Client: The target is thiamine-phosphate synthase from Bacillales.

Target sequence: MKKPQIDLSLYLVTEESIAIEELTKIIAESVSGGVSIVQLREKNNSSLSFYKKASALKQLLNELSIPLIINDRVDIALAVGADGIHIGQDDLPLPVVKKMVPEDMIVGVSVSTLEEALEAERNGADYIGVGSVFPTKTKQDATLMTLEDLGGICRGVSIPAVAIGGITADNISALSDSGLSGTAVVSAIMNANNPKTASESLLKIIKDFK

Starting binder: SAPKEDVREFIEMMRRIRSTVKDPEVLRYLFGQLFADISEEVRELLRELAAESGDDGEFLREVLELLEELAREQ

Here is the predicted structure of the unmutated complex.
């Protein structure tokens, strides 16, 4: 069974604690600037609040033909008919998640080592998120990888890889020779004065990766 | 929003999951996840509604029975 090709070029991951109305506005502007895929990430929110945001985003993104990925919460992903789910190493194992979701749901996995990437590929991940590639201010425990490690991971698997962690307009060009299919960004777009313009600028740089 | 609006949205969320997932063990896991973080006020209203006649009451009784079966089985 074939899944649709996924454009991972500019992958937006949402900030928490943004009201639904503001969030949908930022995302619509970001998509008009070239964001190709959106992950809703809510770690400290009630299930009902998460569901409301996910429902609003699914409606918006469906109209824009942009995939919605839900972070961690398989129940929320199923409830809103999300296009995919993204899981980390401390979440349910990938084979368990694959049994719970429709066969055509996109499944992404966070990895930080080649061993983790190979395991994700063997178990049928559609893409991997590889990080952290740059320091982030909120994660003292985050494992920071070198660009050599990033390149080794991306070229060590056949599935697409996106880089994540600390990516800004100032450092994104350092990732150009790593074998990536795209980059995932949060604050570089979510906190930008003009999300459309920020997205356009980042995408222009990412397109030179290939 | 009022707790009654929260109850309606919670029921809608569960109905959408039910429409997609057929395996009762997967349903029990997913519904357990949803019930774990609702407020006590919402939980009490769901129990009251589960005692009433009507489509939502019947649905909620089925969900609660699924969850109780999971709690008893190992």
């Amino acid at each position: 069974m074939k899944k649709p090709q996924i454009d991972l070029s500019l992958y937006l991951v949402t900030e928490e604690s943004i009201a639904i109305e503001e969030l949908t506005k930022i995302i619509a502007e970001s998509v008009s600037g070239g964001v190709s895929i959106v992950q809703l990430r809510e770690k400290n929110n009630s299930s009902l609040s998460f569901y409301k945001k996910a429902s609003a985003l699914k409606q918006l993104l469906n109209e824009l033909s942009i995939p919605l990925i839900i972070n961690d919460r398989v129940d929320i992903a199923l409830a809103v008919g999300a296009d995919g789910i993204h899981i980390g190493q401390d979440d349910l194992p990938l084979p368990v998640v694959k049994k719970m979701v429709p066969e055509d749901m996109i499944v992404g996995v966070s990895v930080s080592t080649l061993e983790e990437a190979l395991e994700a590929e063997r178990n049928g991940a559609d893409y991997i998120g590889v990080g952290s590639v740059f320091p982030t201010k909120t994660k003292q425990d985050a494992t920071l990888m070198t660009l050599e490690d990033l390149g080794g991971i991306c070229r060590g698997v056949s599935i697409p890889a996106v880089a994540i962690g600390g990516i800004t307009a100032d450092n994104i060009s350092a990732l150009s020779d790593s074998g990536l299919s795209g980059t995932a960004v949060v604050s570089a777009i979510m906190n930008a004065n003009n999300p459309k313009t920020a997205s356009e600028s980042l995408l222009k740089i990412i397109k030179d990766f290939k | 929003s009022a707790p009654k609006e929260d109850v309606r949205e919670f029921i809608e969320m569960m109905r959408r999951i039910r429409s997609t997932v057929k395996d009762p063990e997967v349903l029990r896991y997913l519904f357990g996840q949803l019930f774990a973080d609702i407020s006590e006020e919402v939980r009490e209203l769901l129990r009251e509604l589960a005692a009433e006649s009507g489509d939502d009451g019947e649905f909620l009784r089925e969900v609660l029975e699924l969850l109780e079966e999971l709690a008893r089985e190992q």

Consultant: Every structure and outcome here is a computed prediction, and none is measured.

Client: The first mutant changes binder phenylalanine 10 to methionine and leucine 30 to phenylalanine. Phe10 grazes target Leu48, and Leu30 rests against target Asp75. How would binding shift?

Consultant: It would probably not shift, so the starting design remains the current lead. Met10 still grazes Leu48, while Phe30 reaches target Val74, Leu78 and Met100 as well as Asp75. The wider contact brings no evident benefit in this pair.

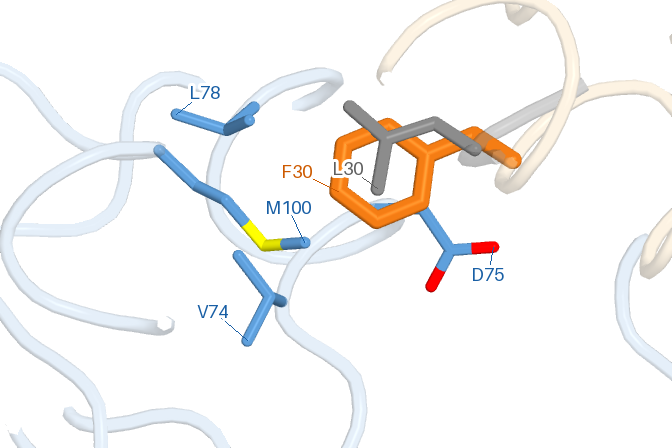
Binder leucine 30 to phenylalanine, with the old side chain gray, the new one orange, and target Val74, Asp75, Leu78 and Met100 blue. Each close-up shows one of several predicted models, with close polar atoms joined by dashes; the text goes by what most predictions agree on, which may be fewer bonds.

Client: In the binder's first helix, Asp6 lies against target Leu48 and Glu9 forms a salt bridge with target Lys52. Would aspartate 6 to leucine with glutamate 9 to leucine count as affinity-maturing?

Consultant: No, predicted affinity stays flat, and neither is kept. Leu6 retains the Leu48 contact, Leu9 meets target Tyr51 and Lys52, and binder Glu12 gains packing and a hydrogen bond with Tyr51. These gains may offset the lost salt bridge.

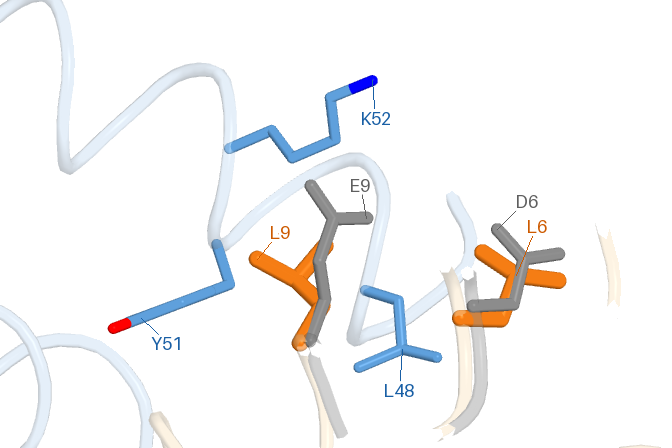
Binder aspartate 6 and glutamate 9 to leucine, beside target Leu48, Tyr51 and Lys52.

Client: Binder Met13 contacts target Leu48 and Tyr51, and binder Ile17 contacts target Asp75 and Ala79. Does methionine 13 to valine with isoleucine 17 to valine impair binding?

Consultant: Yes, predicted binding is severely impaired, and the mutant has no reliable placement on the target. Shortening side chains on neighboring helical turns probably hollows out the interface, though either replacement could be responsible.

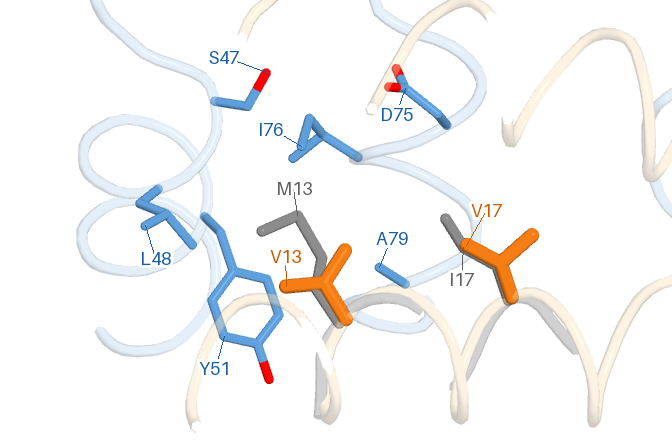
Binder methionine 13 and isoleucine 17 to valine, near target Leu48, Tyr51, Asp75 and Ala79.

Client: Binder Phe10 skims target Leu48, while binder Arg16 hydrogen-bonds to target Tyr51 and leans on Ala79. Tell me whether phenylalanine 10 to isoleucine with arginine 16 to histidine improves affinity.

Consultant: No, predicted affinity drops. Ile10 still skims Leu48, and His16 keeps the arginine's contacts while adding a hydrogen bond to the Ala79 backbone. The contacts do not explain the decline.

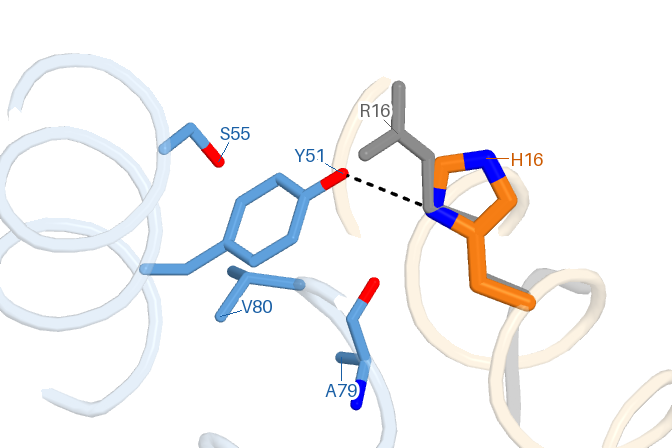
Binder arginine 16 to histidine, with target Tyr51, Ser55, Ala79 and Val80.

Client: How would binding shift with phenylalanine 10 to leucine and isoleucine 17 to lysine? Binder Phe10 only brushes target Leu48, whereas Ile17 sits against target Asp75 and Ala79.

Consultant: It would likely weaken sharply, and no dependable bound arrangement emerges. Lysine might seem a partner for Asp75, but burying its charge beside Ala79 may cost more than pairing repays. Its effect is not separated from that of Leu10.

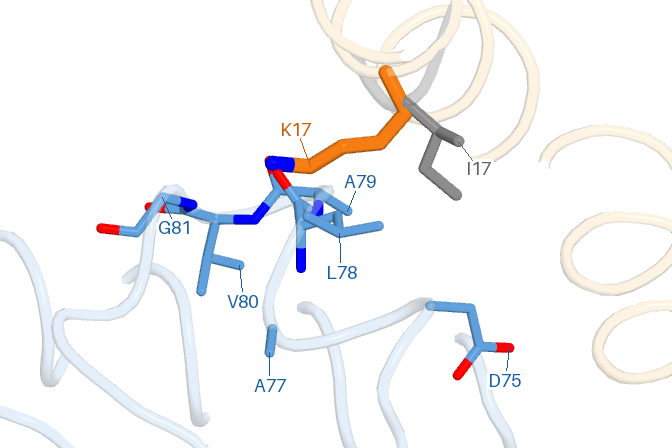
Binder isoleucine 17 to lysine, overlaid on the current lead's pose near target Asp75, Leu78 and Ala79.

Client: Binder Asp6 touches target Leu48, and Leu34, in the binder's second helix, touches target Asp75. Would aspartate 6 to tyrosine with leucine 34 to arginine mature affinity?

Consultant: No, it erodes predicted affinity badly, leaving the binder's position uncertain. Both side chains grow, so crowding is plausible, even though arginine complements the charge of Asp75.

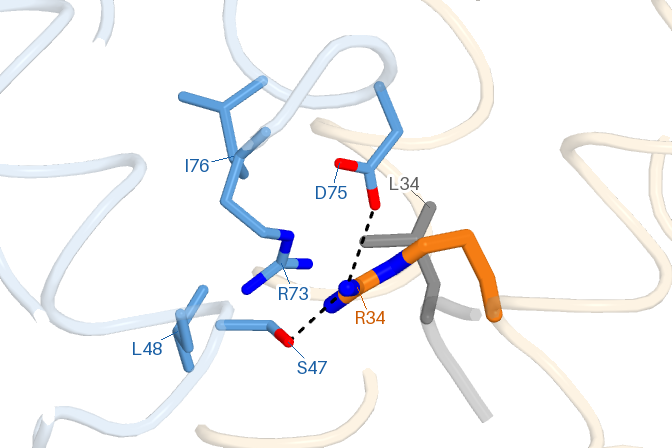
Binder leucine 34 to arginine, among target Ser47, Leu48, Arg73 and Asp75.

Client: Binder Gln33 has no consistent target contact, and its neighbor Leu34 lies on target Asp75. Does glutamine 33 to arginine with leucine 34 to threonine impair binding?

Consultant: No, it improves predicted binding, and this mutant becomes the current lead. Arg33 forms a salt bridge with target Asp72 and lies along target Arg73 and Asp75, despite Arg73's like charge. Thr34 hydrogen-bonds to Asp75 and, through its backbone, to target Ser47. Binder Asp37 also gains contact with target Ser46. Polar partners seem to suit this charged patch, but the credit belongs to the pair.

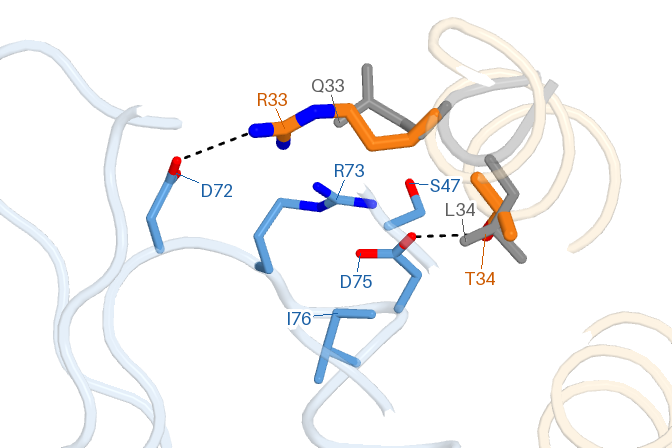
Binder glutamine 33 to arginine and leucine 34 to threonine, with target Ser47, Asp72, Arg73 and Asp75.

Client: In the current lead, Glu12 grazes target Tyr51 and Arg16 rests on target Ala79. Can you say whether glutamate 12 to aspartate with arginine 16 to alanine improves affinity?

Consultant: Yes, predicted affinity improves, and both replacements carry forward. Asp12 and Ala16 keep those same contacts, and binder Met13 now reaches Ala79. Trimming the side chains may let the helix settle more snugly.

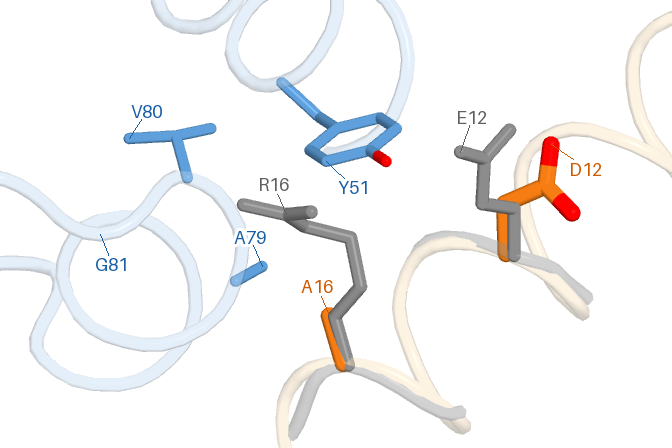
Binder glutamate 12 to aspartate and arginine 16 to alanine, near target Tyr51 and Ala79.

Client: Binder Asp6 contacts target Leu48, while Arg33 pairs with target Asp72 and lies along Arg73 and Asp75. How would binding respond to aspartate 6 to leucine with arginine 33 to lysine?

Consultant: It would likely weaken greatly. Leu6 still meets Leu48, but Lys33 loses the salt bridge and only brushes target Ser47, Arg73 and Asp75. A new backbone hydrogen bond from binder Thr34 to Asp75 does not compensate. Since Leu6 is tolerated in an earlier pair, I suspect lysine, which lacks arginine's reach and flat guanidinium group.

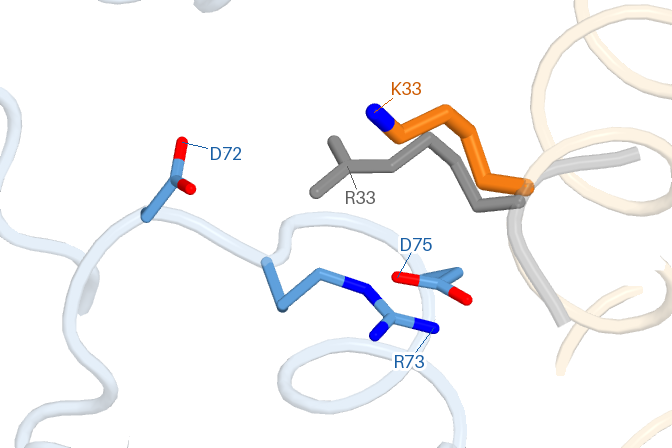
Binder arginine 33 to lysine, beside target Asp72, Arg73 and Asp75.

Client: Binder Phe10 skims target Leu48, and Glu44, in the binder's third helix, has no lasting target contact. Would phenylalanine 10 to tyrosine with glutamate 44 to arginine be affinity-maturing?

Consultant: No, computed affinity stays flat, so the current lead stands. Tyr10 and binder Glu9 settle against Leu48, while Arg44 finds no steady partner. The backbone of binder Thr34 gains a hydrogen bond to target Asp75, but binder Asp37 loses packing against target Ser47. These shifts may cancel.

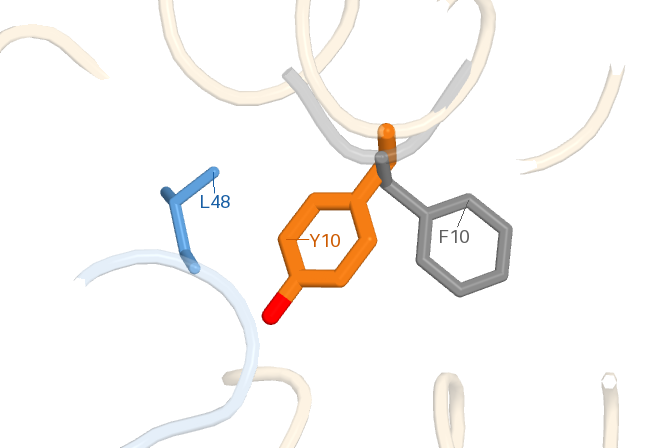
Binder phenylalanine 10 to tyrosine, next to target Leu48.

Client: Binder Met13 now nestles among target Tyr51, Asp75, Ile76 and Ala79, and binder Leu30 meets target Val74 and Asp75. Does methionine 13 to tryptophan with leucine 30 to histidine impair binding?

Consultant: Yes, predicted binding suffers heavily, with no convincing docked structure. A rigid indole may not fit where flexible methionine does, and the more polar histidine may be a poor substitute beside Val74.

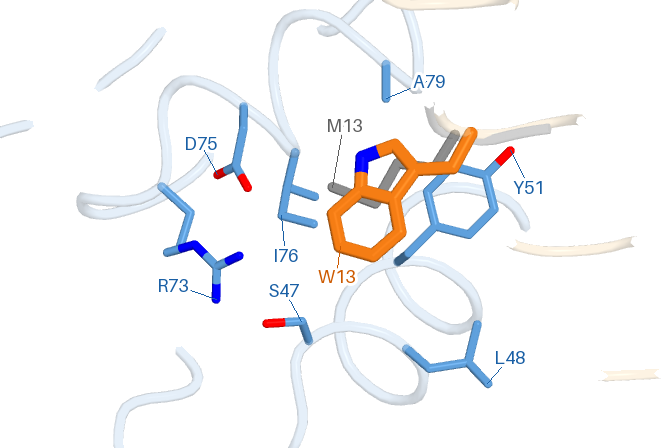
Binder methionine 13 to tryptophan, among target Tyr51, Asp75, Ile76 and Ala79.

Client: Starting from those same contacts, tell me whether binder methionine 13 to phenylalanine with leucine 30 to tyrosine improves affinity.

Consultant: No, expected affinity drops steeply, and again the binder cannot be placed reliably. Every mutant replacing Met13 fares badly, suggesting that its length and flexibility matter, but each also carries another replacement.

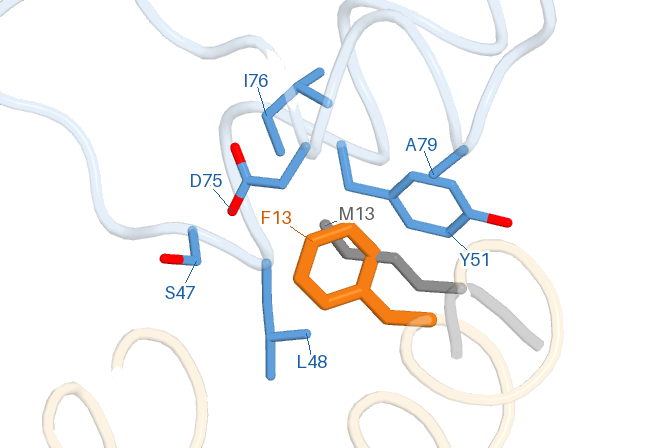
Binder methionine 13 to phenylalanine, with target Tyr51, Asp75, Ile76 and Ala79.

Client: Binder Glu9 now only brushes target Leu48, Tyr51 and Lys52, and binder Val26 touches target Met100. How would binding shift with glutamate 9 to aspartate and valine 26 to isoleucine?

Consultant: It would probably strengthen, and this mutant becomes the current lead. Asp9 sits against Tyr51 and Lys52, and Ile26 keeps the Met100 contact. The shorter acid may fit better near the lysine, or isoleucine's extra carbon may improve nonpolar packing, or both.

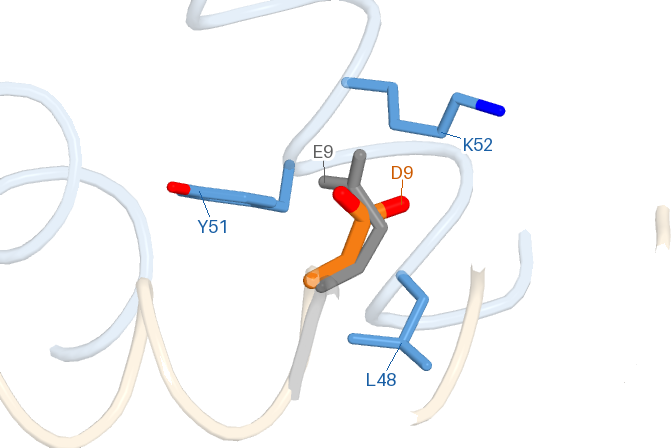
Binder glutamate 9 to aspartate, near target Leu48, Tyr51 and Lys52.

Client: Binder Asp12 grazes target Tyr51, and binder Thr20 rests on target Pro102. Would aspartate 12 to tyrosine with threonine 20 to methionine mature affinity?

Consultant: No, modelled affinity stays level, and neither is kept. Tyr12 remains marginal, while Met20 trades Pro102 for target Leu78. Binder Asp9 swaps packing for a salt bridge with target Lys52, and binder Thr34 and Asp37 gain contacts, but Met13 loses touch with target Asp75 and Ile76. The gains and losses plausibly balance.

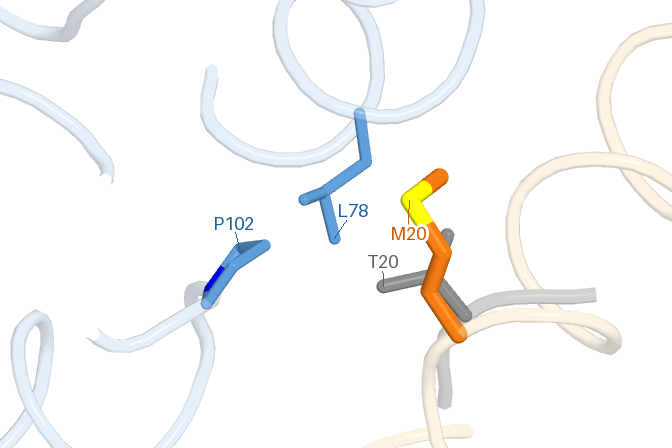
Binder threonine 20 to methionine, with target Leu78 and Pro102.

Client: Binder Thr34 touches target Ser47 and Leu48 and hydrogen-bonds to Asp75, while the binder's own Arg47, in its third helix, has no stable target contact. Does threonine 34 to alanine with arginine 47 to glutamine impair binding?

Consultant: Yes, predicted binding is impaired. Ala34 merely skims target Ser47, Arg73 and Asp75, and Gln47 remains unengaged. Target Lys52 exchanges binder Glu5 for binder Ser1, Asp6 and Asp9, and binder Ile38 leaves Leu48. Losing threonine's hydrogen bond and packing is the likeliest cause.

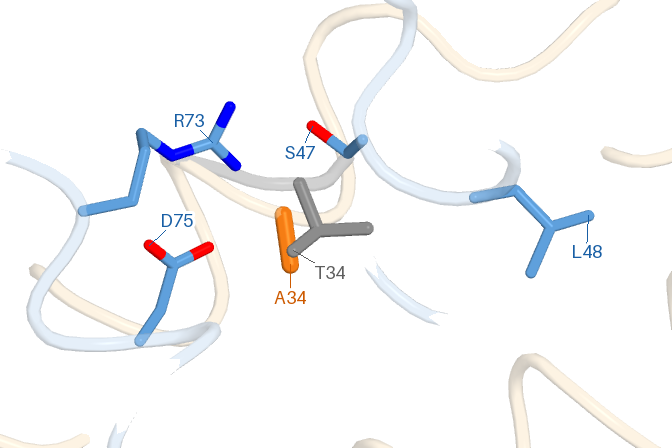
Binder threonine 34 to alanine, among target Ser47, Leu48, Arg73 and Asp75.

Client: Binder Leu30 contacts target Val74 and Asp75, and Ile38, in a binder loop, contacts target Leu48. Can you say whether leucine 30 to phenylalanine with isoleucine 38 to tyrosine improves affinity?

Consultant: No, predicted affinity falls a long way, and no trustworthy complex emerges. Phe30 is tolerated in the first mutant, which casts suspicion on the bulky Tyr38, although the current lead may accommodate Phe30 differently.

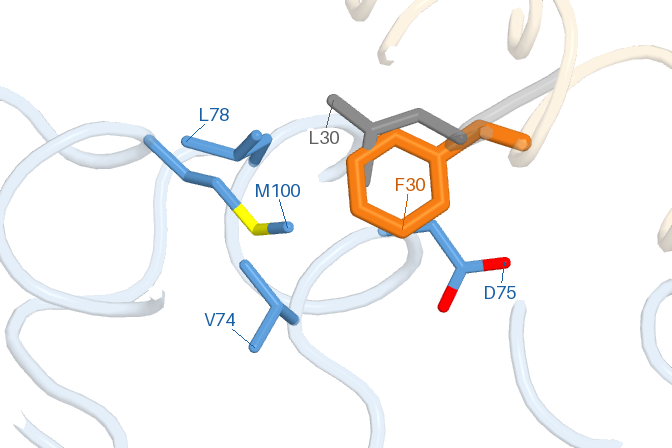
Binder leucine 30 to phenylalanine, beside target Val74, Asp75, Leu78 and Met100.

Client: Which design comes out best overall?

Consultant: It is the one carrying glutamate 9 to aspartate, glutamate 12 to aspartate, arginine 16 to alanine, valine 26 to isoleucine, glutamine 33 to arginine and leucine 34 to threonine. Its predicted binding is far better than the starting design's, and its interface is modelled with confidence.

Final binder: SAPKEDVRDFIDMMRAIRSTVKDPEILRYLFGRTFADISEEVRELLRELAAESGDDGEFLREVLELLEELAREQ

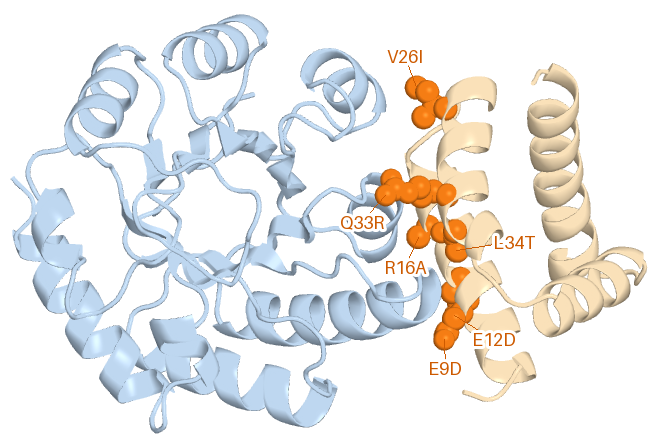
The whole final complex, with the target pale blue, the binder pale orange and side chains that differ from the start as orange spheres.

Client: What does this target want from a binder?

Consultant: The predictions favor a nonpolar center of moderately sized side chains: binder Met13 against target Tyr51, Asp75, Ile76 and Ala79, Ile17 against target Asp75 and Ala79, and Leu30 against target Val74 and Asp75. Binder Ile26 and Tyr29 cover target Met100, binder Ile38 covers target Leu48, and alanine suffices at binder position 16.

Around that center they favor specific polar partners: binder Arg33 for target Asp72, Thr34 for target Asp75, Asp37 for target Ser47, and the acids Glu5 and Asp9 near target Lys52.

Because the replacements come in pairs, individual preferences remain inferences. With that limit, the predictions argue against valine or aromatics at binder position 13, valine or lysine at 17, polar rings at 30, lysine at 33, arginine or alanine at 34, and tyrosine at 38.